# Design review: a nanobody against a Bacillaceae IDEAL domain-containing protein

The starting design is a 118-residue nanobody that sits against a largely helical surface of an IDEAL domain-containing protein from Bacillaceae, using all three CDRs and part of its framework.

Target sequence: MMINLYAQWCVNHEIDAVKLYKQAYPSQQDNELLVSIIDDTEKNSLQVNTDTLLQVLQLFGNDDLAFEVSQAALKQK

Starting nanobody: QVQLVEYGGGSVQAGGYLRLSCVASGSISSLDVMGWYRQAPGKERELVASITSSGLTLYADSVKGRFTISRDNAKNTVYLQMNSLKPEDTAVYYCAAAEENGPLDYYWGQGTQVTVSS

Here is the predicted structure of the unmutated complex.
């Protein structure tokens, strides 16, 4: 459930979810579940506020991903 | 249109402290997240701390326990209290903010220099 929300947020904001996830967890193997979820995610089929995503990520102990999400939300393109 | 102006930079010795402020003006009602980046010479900008509209805070590992971000919604101001400063904290510090539309719309201030000498 958390990873679906993360994937939706990334797709809605045109952010590379796999790259961002790898930045948060560089020692993990490729996340095949994440890739399949991204492939099935339609842009803007669900609106996800950045604040909401950050709250959910922290609730489930994903502080490293929450930091990367916040950085991406503020990073100049 | 949002304008961000940083204040409070300067030079201090290691172990010292500074407090930065960032005043936002203009069409600020749609800002969802605000924060501070820093950029040392020859380095990429890196996020230091962020705070959301609900008050959720996040910190880079390099500053946890030393820096505190806060906001005063009545003054549209975000603060960064920097304690136990190290020479590695020397950088230009930029206030940043993002709206919740789109692709993310974001704004940056002009930056303020922080110099920490050993």
């Amino acid at each position: 459930m958390m990873i679906n929300l993360y994937a939706q947020w990334c797709v809605n904001h045109e952010i590379d979810a796999v790259k961002l996830y790898k930045q948060a967890y560089p020692s993990q193997q490729d996340n095949e579940l994440l890739v399949s979820i991204i492939d099935d995610t339609e842009k803007n089929s669900l609106q996800v506020n950045t604040d909401t995503l950050l709250q959910v990520l922290q609730l489930f102990g994903n502080d490293d991903l929450a930091f990367e999400v916040s950085q991406a939300a503020l990073k100049q393109k | 249109q949002v304008q961000l102006v940083e204040y409070g930079g300067g030079s201090v010795q290691a172990g010292g402290y500074l407090r930065l402020s960032c005043v936002a003006s203009g069409s600020i009602s749609s800002l969802d997240v605000m924060g501070w980046y820093r950029q040392a010479p020859g380095k990429e900008r890196e996020l230091v701390a962020s705070i959301t509209s609900s008050g959720l805070t996040l910190y880079a590992d390099s500053v946890k326990g030393r820096f505190t971000i806060s906001r005063d919604n009545a003054k549209n101001t975000v603060y960064l209290q920097m304690n136990s400063l190290k020479p590695e904290d020397t950088a230009v510090y930029y206030c940043a903010a993002a709206e919740e539309n789109g692709p993310l719309d974001y704004y940056w201030g002009q930056g303020t220099q922080v110099t920490v000498s050993s």

Numbering runs sequentially along each chain rather than by an antibody scheme, and residues belong to the binder unless marked as the target's. Every structure here is computed, and every gain, loss or tie is likewise an estimate rather than a measurement.

In the starting pose, V33, Y37 and A96 gather around target L74, while framework L47 lies against target F67, S70 and Q71. In CDR2, T52 and S54 hydrogen-bond to target D51, and L56 and L58 cover target L54 and Q58. In CDR3, L104 rests against target W9, H13 and A73. Each trial edits the best design so far, called the reference, and is compared with it.

## 1. S53G and G102S

With S53G and G102S, the design is predicted to bind more tightly. In CDR3, G102 only grazes target N12 and H13, whereas serine hydrogen-bonds to target N44, and the L104 backbone gains a bond to target H13. Position 53 stays marginal to target D51. The new bonds may explain the gain, but neither edit is isolated. Both carry forward.

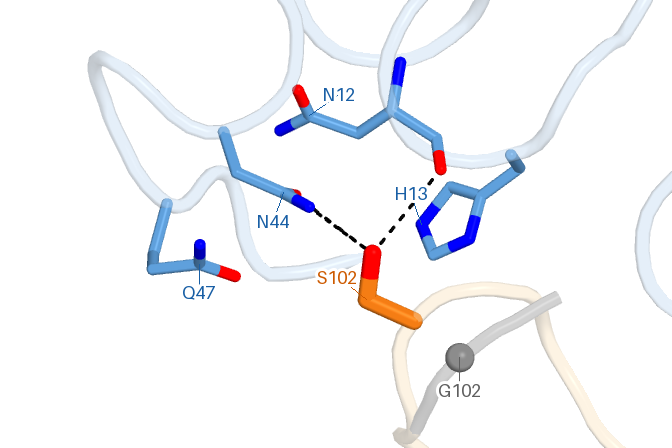
G102S, with the old residue in gray, the new one in orange and target N12, H13, N44 and Q47 in blue. In every panel, a dashed line is a polar contact in that particular model; the text counts only contacts that most of the models share.

## 2. L58F

L58F leaves predicted binding about the same. Leucine in this CDR2 position contacts target L54, Q58, A66 and F67, while the ring keeps only target L54 and A66. The extra bulk brings no evident benefit here, and the reference stands.

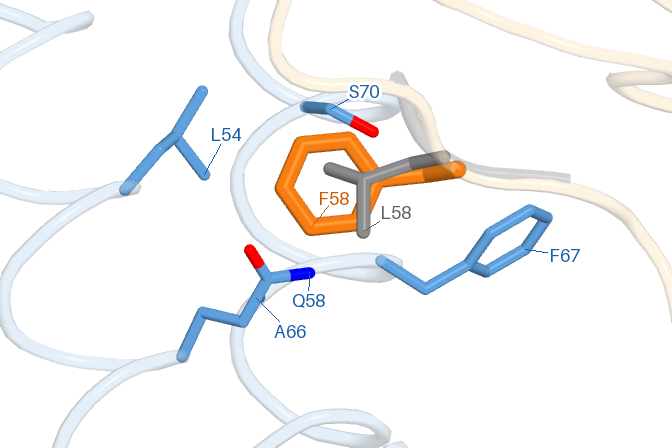
L58F beside target L54, Q58, A66 and F67.

## 3. G35M, Y59R, A98R and L104T

The variant carrying G35M, Y59R, A98R and L104T is expected to be a much weaker binder and is dropped. It cannot be placed reliably on the target. In the reference, G35 and A98 lie near target L74, and L104 contacts target H13 and A73. Crowding by long side chains and loss of the leucine are both plausible causes.

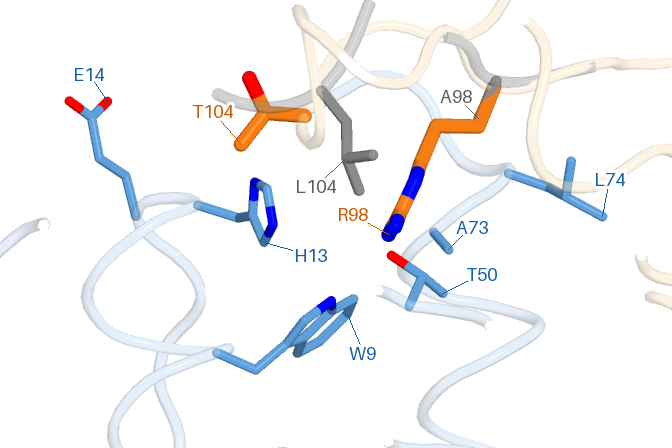
L104T and A98R, laid onto the earlier design's pose, near target W9, H13, A73 and L74.

## 4. S102E and Y106D

Together, S102E and Y106D make little difference to predicted binding. E102 preserves the hydrogen bond to target N44. D106 gives up tyrosine's contact with target A73 but bonds to the backbone of target Q76 and K77, while L104 loses its bond to target H13. These changes may offset each other, and neither edit is kept.

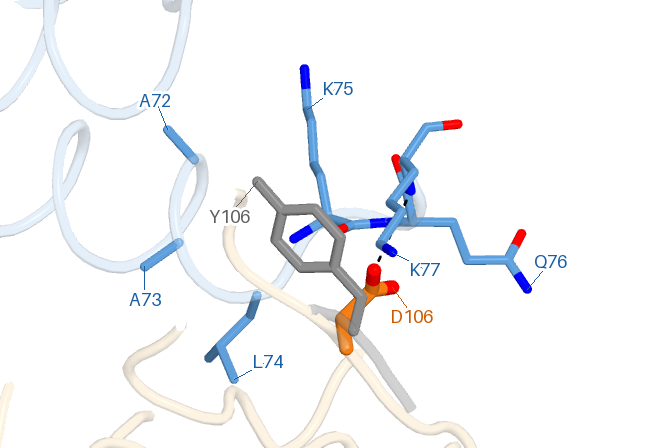
Y106D alongside target A73 through K77.

## 5. D32Y and Y106M

Combining D32Y with Y106M gives a design predicted to bind far more weakly, so the reference holds. Beforehand, D32 bonds to the backbone of target D51 despite their like charges, and Y106 lies along target A73 through Q76. The variant's pose is too uncertain to show what replaces these contacts or which edit is responsible.

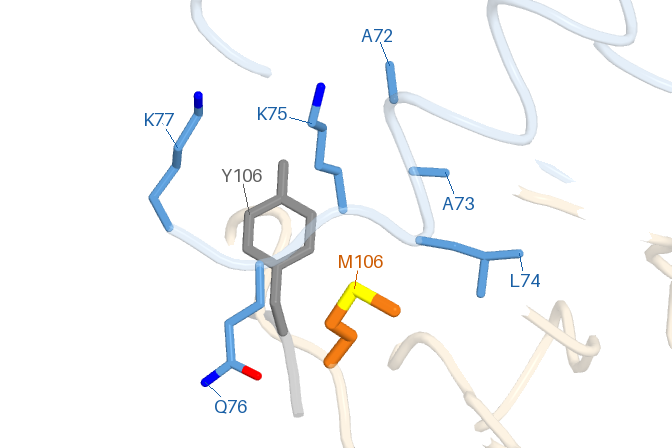
Y106M near target A73 through K77.

## 6. Y106Q

With Y106Q alone, the nanobody is expected to be a much stronger binder, and it becomes the reference. Glutamine keeps tyrosine's contacts with target L74 and K75, leaves target Q76, and hydrogen-bonds to the backbone of target A73. Its amide can donate to a backbone carbonyl, which probably accounts for the gain. Polarity alone seems insufficient, since the aspartate variant in trial 4 bonds farther along the chain and only ties.

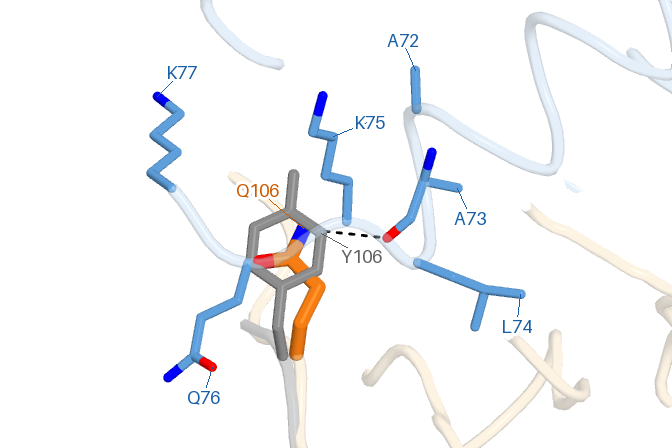
Y106Q beside target A73, L74, K75 and Q76.

## 7. T57I, L58Y, E100D and P103L

After T57I, L58Y, E100D and P103L, the design is predicted to bind much more weakly. Of leucine's partners, Y58 retains only target F67. L103 loses proline's contact with target H13, and I57 has no stable partner. D100 hydrogen-bonds to target T50, as E100 does in the reference, so lost packing at 58 and 103 is the likelier cause. The set is discarded.

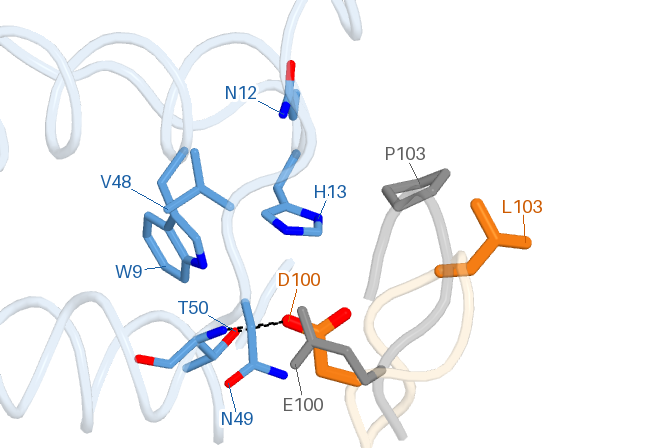
E100D and P103L with target W9, H13, N49 and T50.

## 8. Y59W and E100Q

Y59W and E100Q yield what is expected to be a far weaker binder, and neither is kept. Either ring at 59 only skims target F67. Q100 stays against target N49 but loses glutamate's hydrogen bonds to target T50, and neighboring CDR3 residues lose contacts with target H13 and N44. This suggests that a carboxylate at 100 helps hold the loop in place.

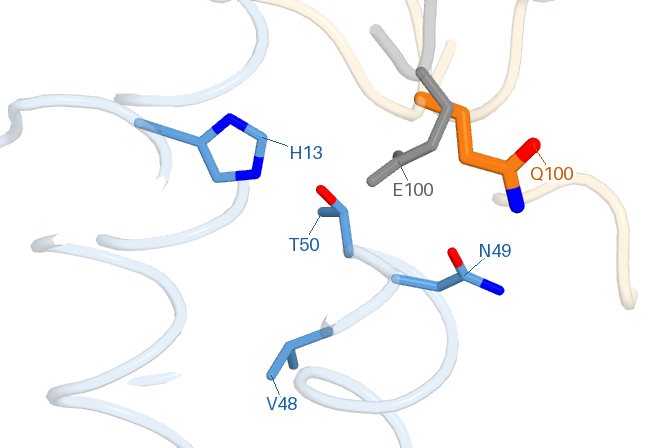
E100Q near target H13, N49 and T50.

## 9. L31F, L58F, E100D and S102G

The combination of L31F, L58F, E100D and S102G is predicted to bind more tightly and becomes the reference. F58 trades target L54 for target D63 while keeping target Q58, A66 and F67. The shorter D100 preserves the bonds to target T50 and also rests against it. G102 gives up the bond to target N44, which therefore looks dispensable, and position 31 has no lasting contact before or after. No single edit can take the credit, particularly as L58F alone is neutral in trial 2.

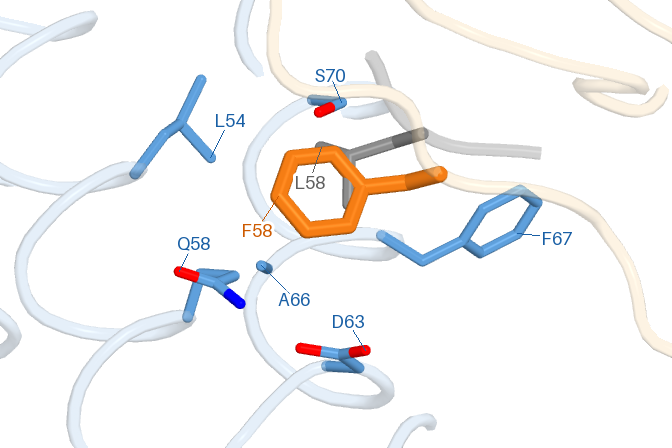
L58F among target L54, Q58, D63, A66 and F67.

## 10. L56I

Predicted binding is essentially unchanged by L56I. Both isomers lie against target Q55 and Q58, so this site seems to tolerate either branching pattern. The reference keeps leucine.

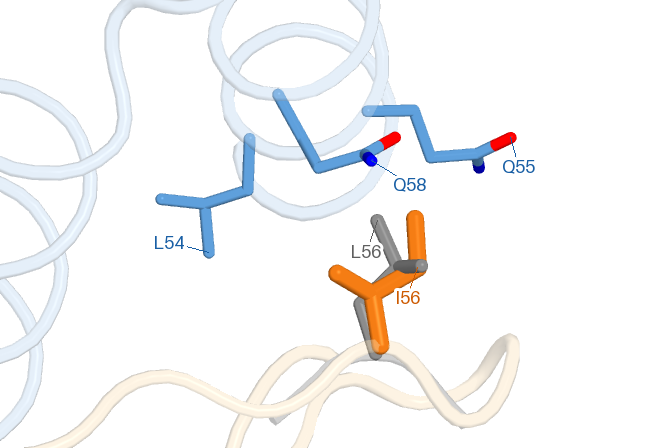
L56I next to target L54, Q55 and Q58.

## 11. D100S and G102S

With D100S and G102S, the design is expected to be a much weaker binder and is set aside. S100 loses aspartate's hold on target T50 and only brushes target N49. S102 finds no stable partner this time. Because earlier references accommodate S102, the missing carboxylate is the more likely cause.

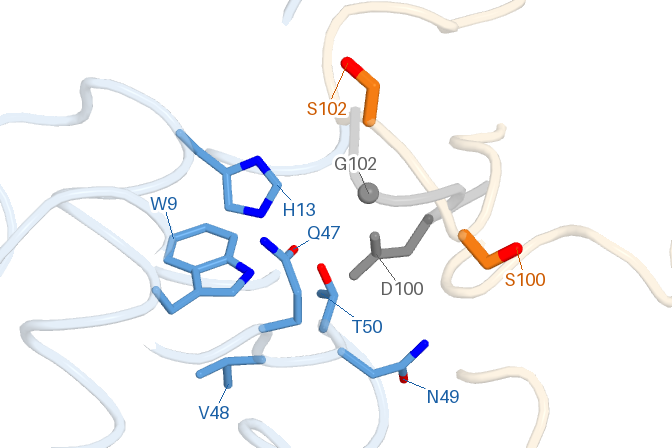
D100S and G102S near target H13, Q47, N49 and T50.

## 12. V33Y

The V33Y variant is predicted to bind far more weakly, so valine stays. In the reference, this CDR1 residue touches target L74, while the variant has no dependable pose. A large ring probably does not fit the space that valine occupies.

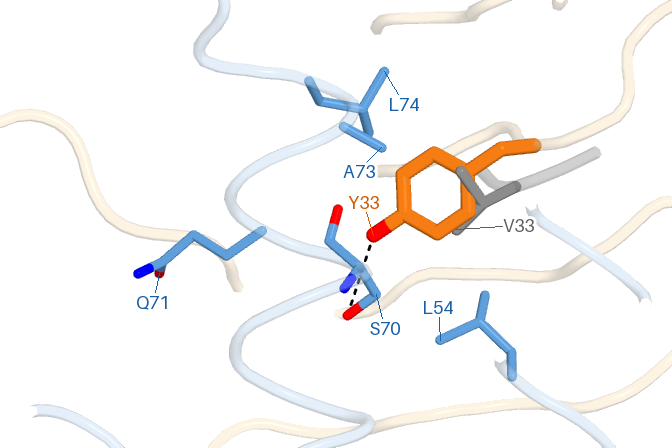
V33Y with target L54, S70, Q71 and L74.

## 13. G53S, F58L, D100E and Q106Y

G53S, F58L, D100E and Q106Y restore starting residues, and the result is expected to be a far weaker binder. S53 and E100 still hydrogen-bond to target D51 and T50 respectively, and L58 swaps target D63 for target L54. Y106 loses the bond to the target A73 backbone, a likely contributor given trial 6. Only F31 now differs from the start, so it appears unable to sustain the gains alone. The reference is unchanged.

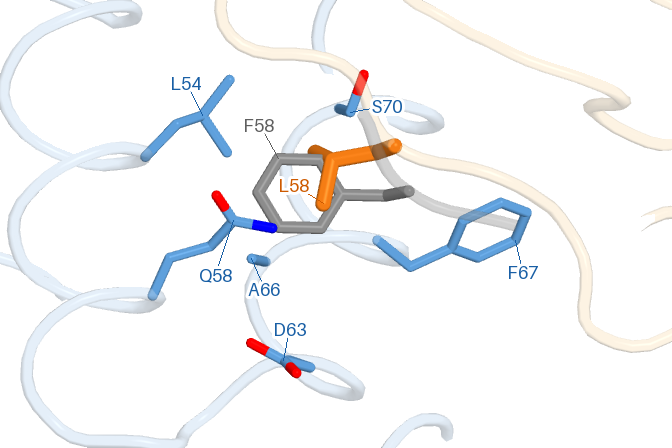
F58L among target L54, Q58, D63, A66 and F67.

## 14. L104G

L104G on its own is predicted to make the nanobody bind much more weakly and is rejected. Leucine sits against target H13 and A73, whereas glycine makes no persistent contact. Lost nonpolar packing is the probable reason, perhaps compounded by a more flexible CDR3.

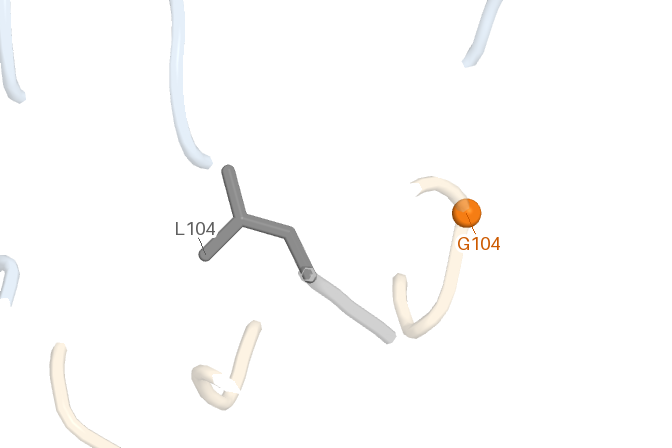
L104G, with the old binder laid onto the new pose and no target residue close enough to draw.

## 15. G35L and L104F

A much weaker binder is expected from G35L with L104F, and both are dropped. L35 reaches target Q71 and L74, and F104 adds target W9 to leucine's partners. However, V33 loses target L74, and L47 loses its contact with target S70 and its bond to target Q71. The added bulk may displace established contacts.

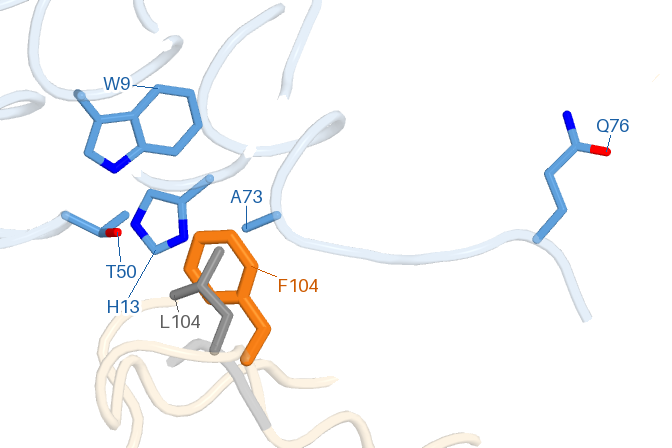
L104F beside target W9, H13 and A73.

## 16. M34Y

M34Y is predicted to bind about as well as the reference and is not adopted. Methionine and tyrosine both make only glancing contact with target L74, which fits a position contributing little to the interface.

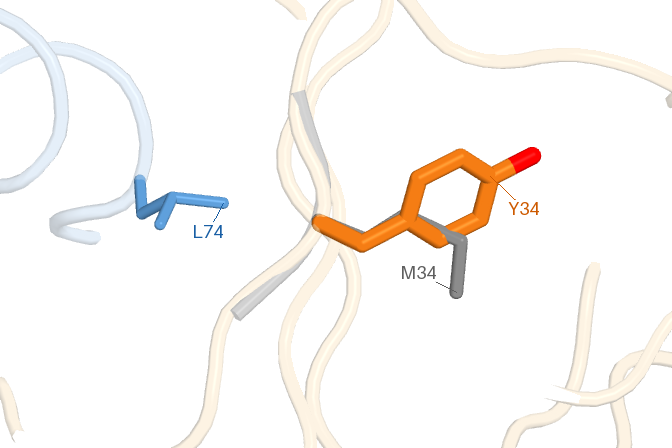
M34Y near target L74.

## 17. S54G and F58Y

With S54G and F58Y, the design is predicted to bind more weakly. G54 loses serine's hydrogen bonds to target D51 and its contact with target Q55. Y58 leaves target D63 but bonds to target Q58 and the target L54 backbone. These new bonds apparently do not repay the losses, and the reference stands.

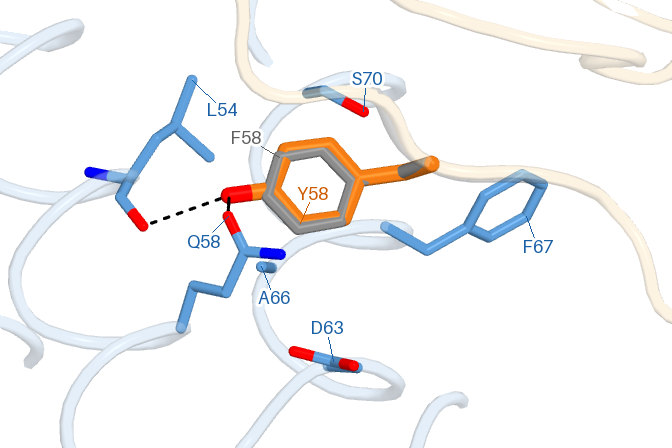
F58Y among target L54, Q58, D63, A66 and F67.

## 18. S54D and A98S

The S54D and A98S variant is expected to be a weaker binder and is not kept. D54 bonds to target Q55, but it replaces serine's bonds to target D51 with a nearby like charge. S98 keeps alanine's contact with target L74 and adds a bond to the target A73 backbone. Repulsion and lost bonding at 54 are the likelier explanation.

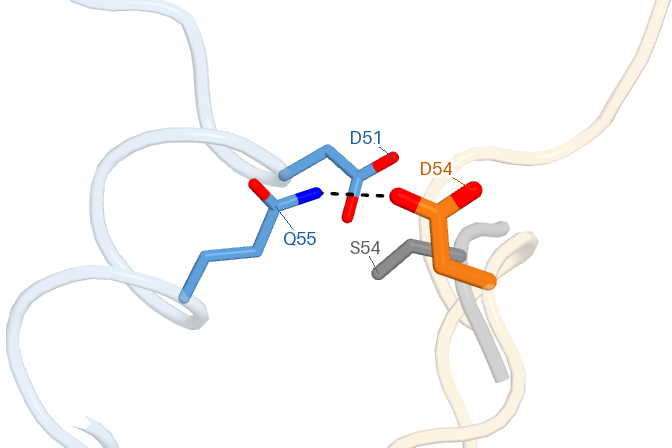
S54D beside target D51 and Q55.

## 19. D100G and L104H

D100G with L104H is predicted to bind far more weakly, leaving the reference in place. G100 loses the bonds to target T50, and H104 leaves target H13 and A73 to graze target K77. Both losses probably matter, in line with trials 11 and 14.

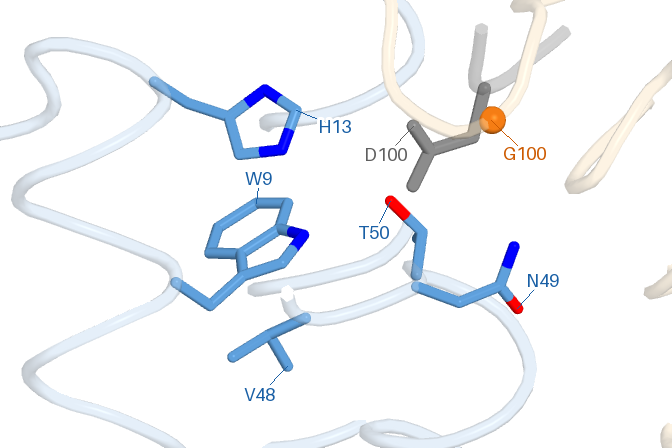
D100G near target H13, N49 and T50.

## The final design

The best design comes from trial 9 and is expected to be a much stronger binder than the start, with a confidently predicted interface. It carries L31F, S53G, L58F, E100D and Y106Q, and position 102 is back to glycine.

Final sequence: QVQLVEYGGGSVQAGGYLRLSCVASGSISSFDVMGWYRQAPGKERELVASITGSGLTFYADSVKGRFTISRDNAKNTVYLQMNSLKPEDTAVYYCAAAEDNGPLDQYWGQGTQVTVSS

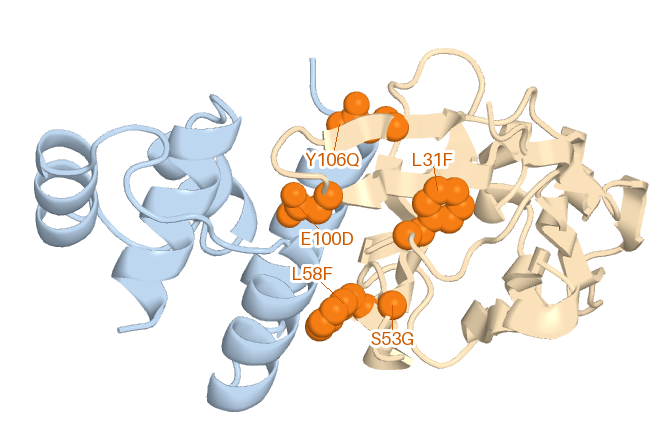
The final complex, with the target in pale blue, the binder in pale orange and side chains that differ from the start as orange spheres.

## What this target wants from a binder

In CDR3, the predictions favor glutamine at 106, bonding to the target A73 backbone, and leucine at 104, against target H13 and A73. Single edits support both. They also favor an acidic residue at 100 that bonds to target T50, although this evidence comes from combined edits.

In CDR2, the favored pattern is a small hydrogen-bond donor at 54 facing target D51, leucine or isoleucine at 56, and leucine or phenylalanine at 58 over target A66 and F67. Around target L74, the predictions favor compact V33 and, less certainly, small residues at 35 and 98. Framework Y37, L47 and W108 also contact this helix but are untested.

The predictions argue against extra bulk around target L74, removing the side chain at 104 and losing the carboxylate at 100. A negative charge at 54 and tyrosine at 58 also look unfavorable, though neither is tested alone. New contacts seem to help little when they cost the binder these anchors.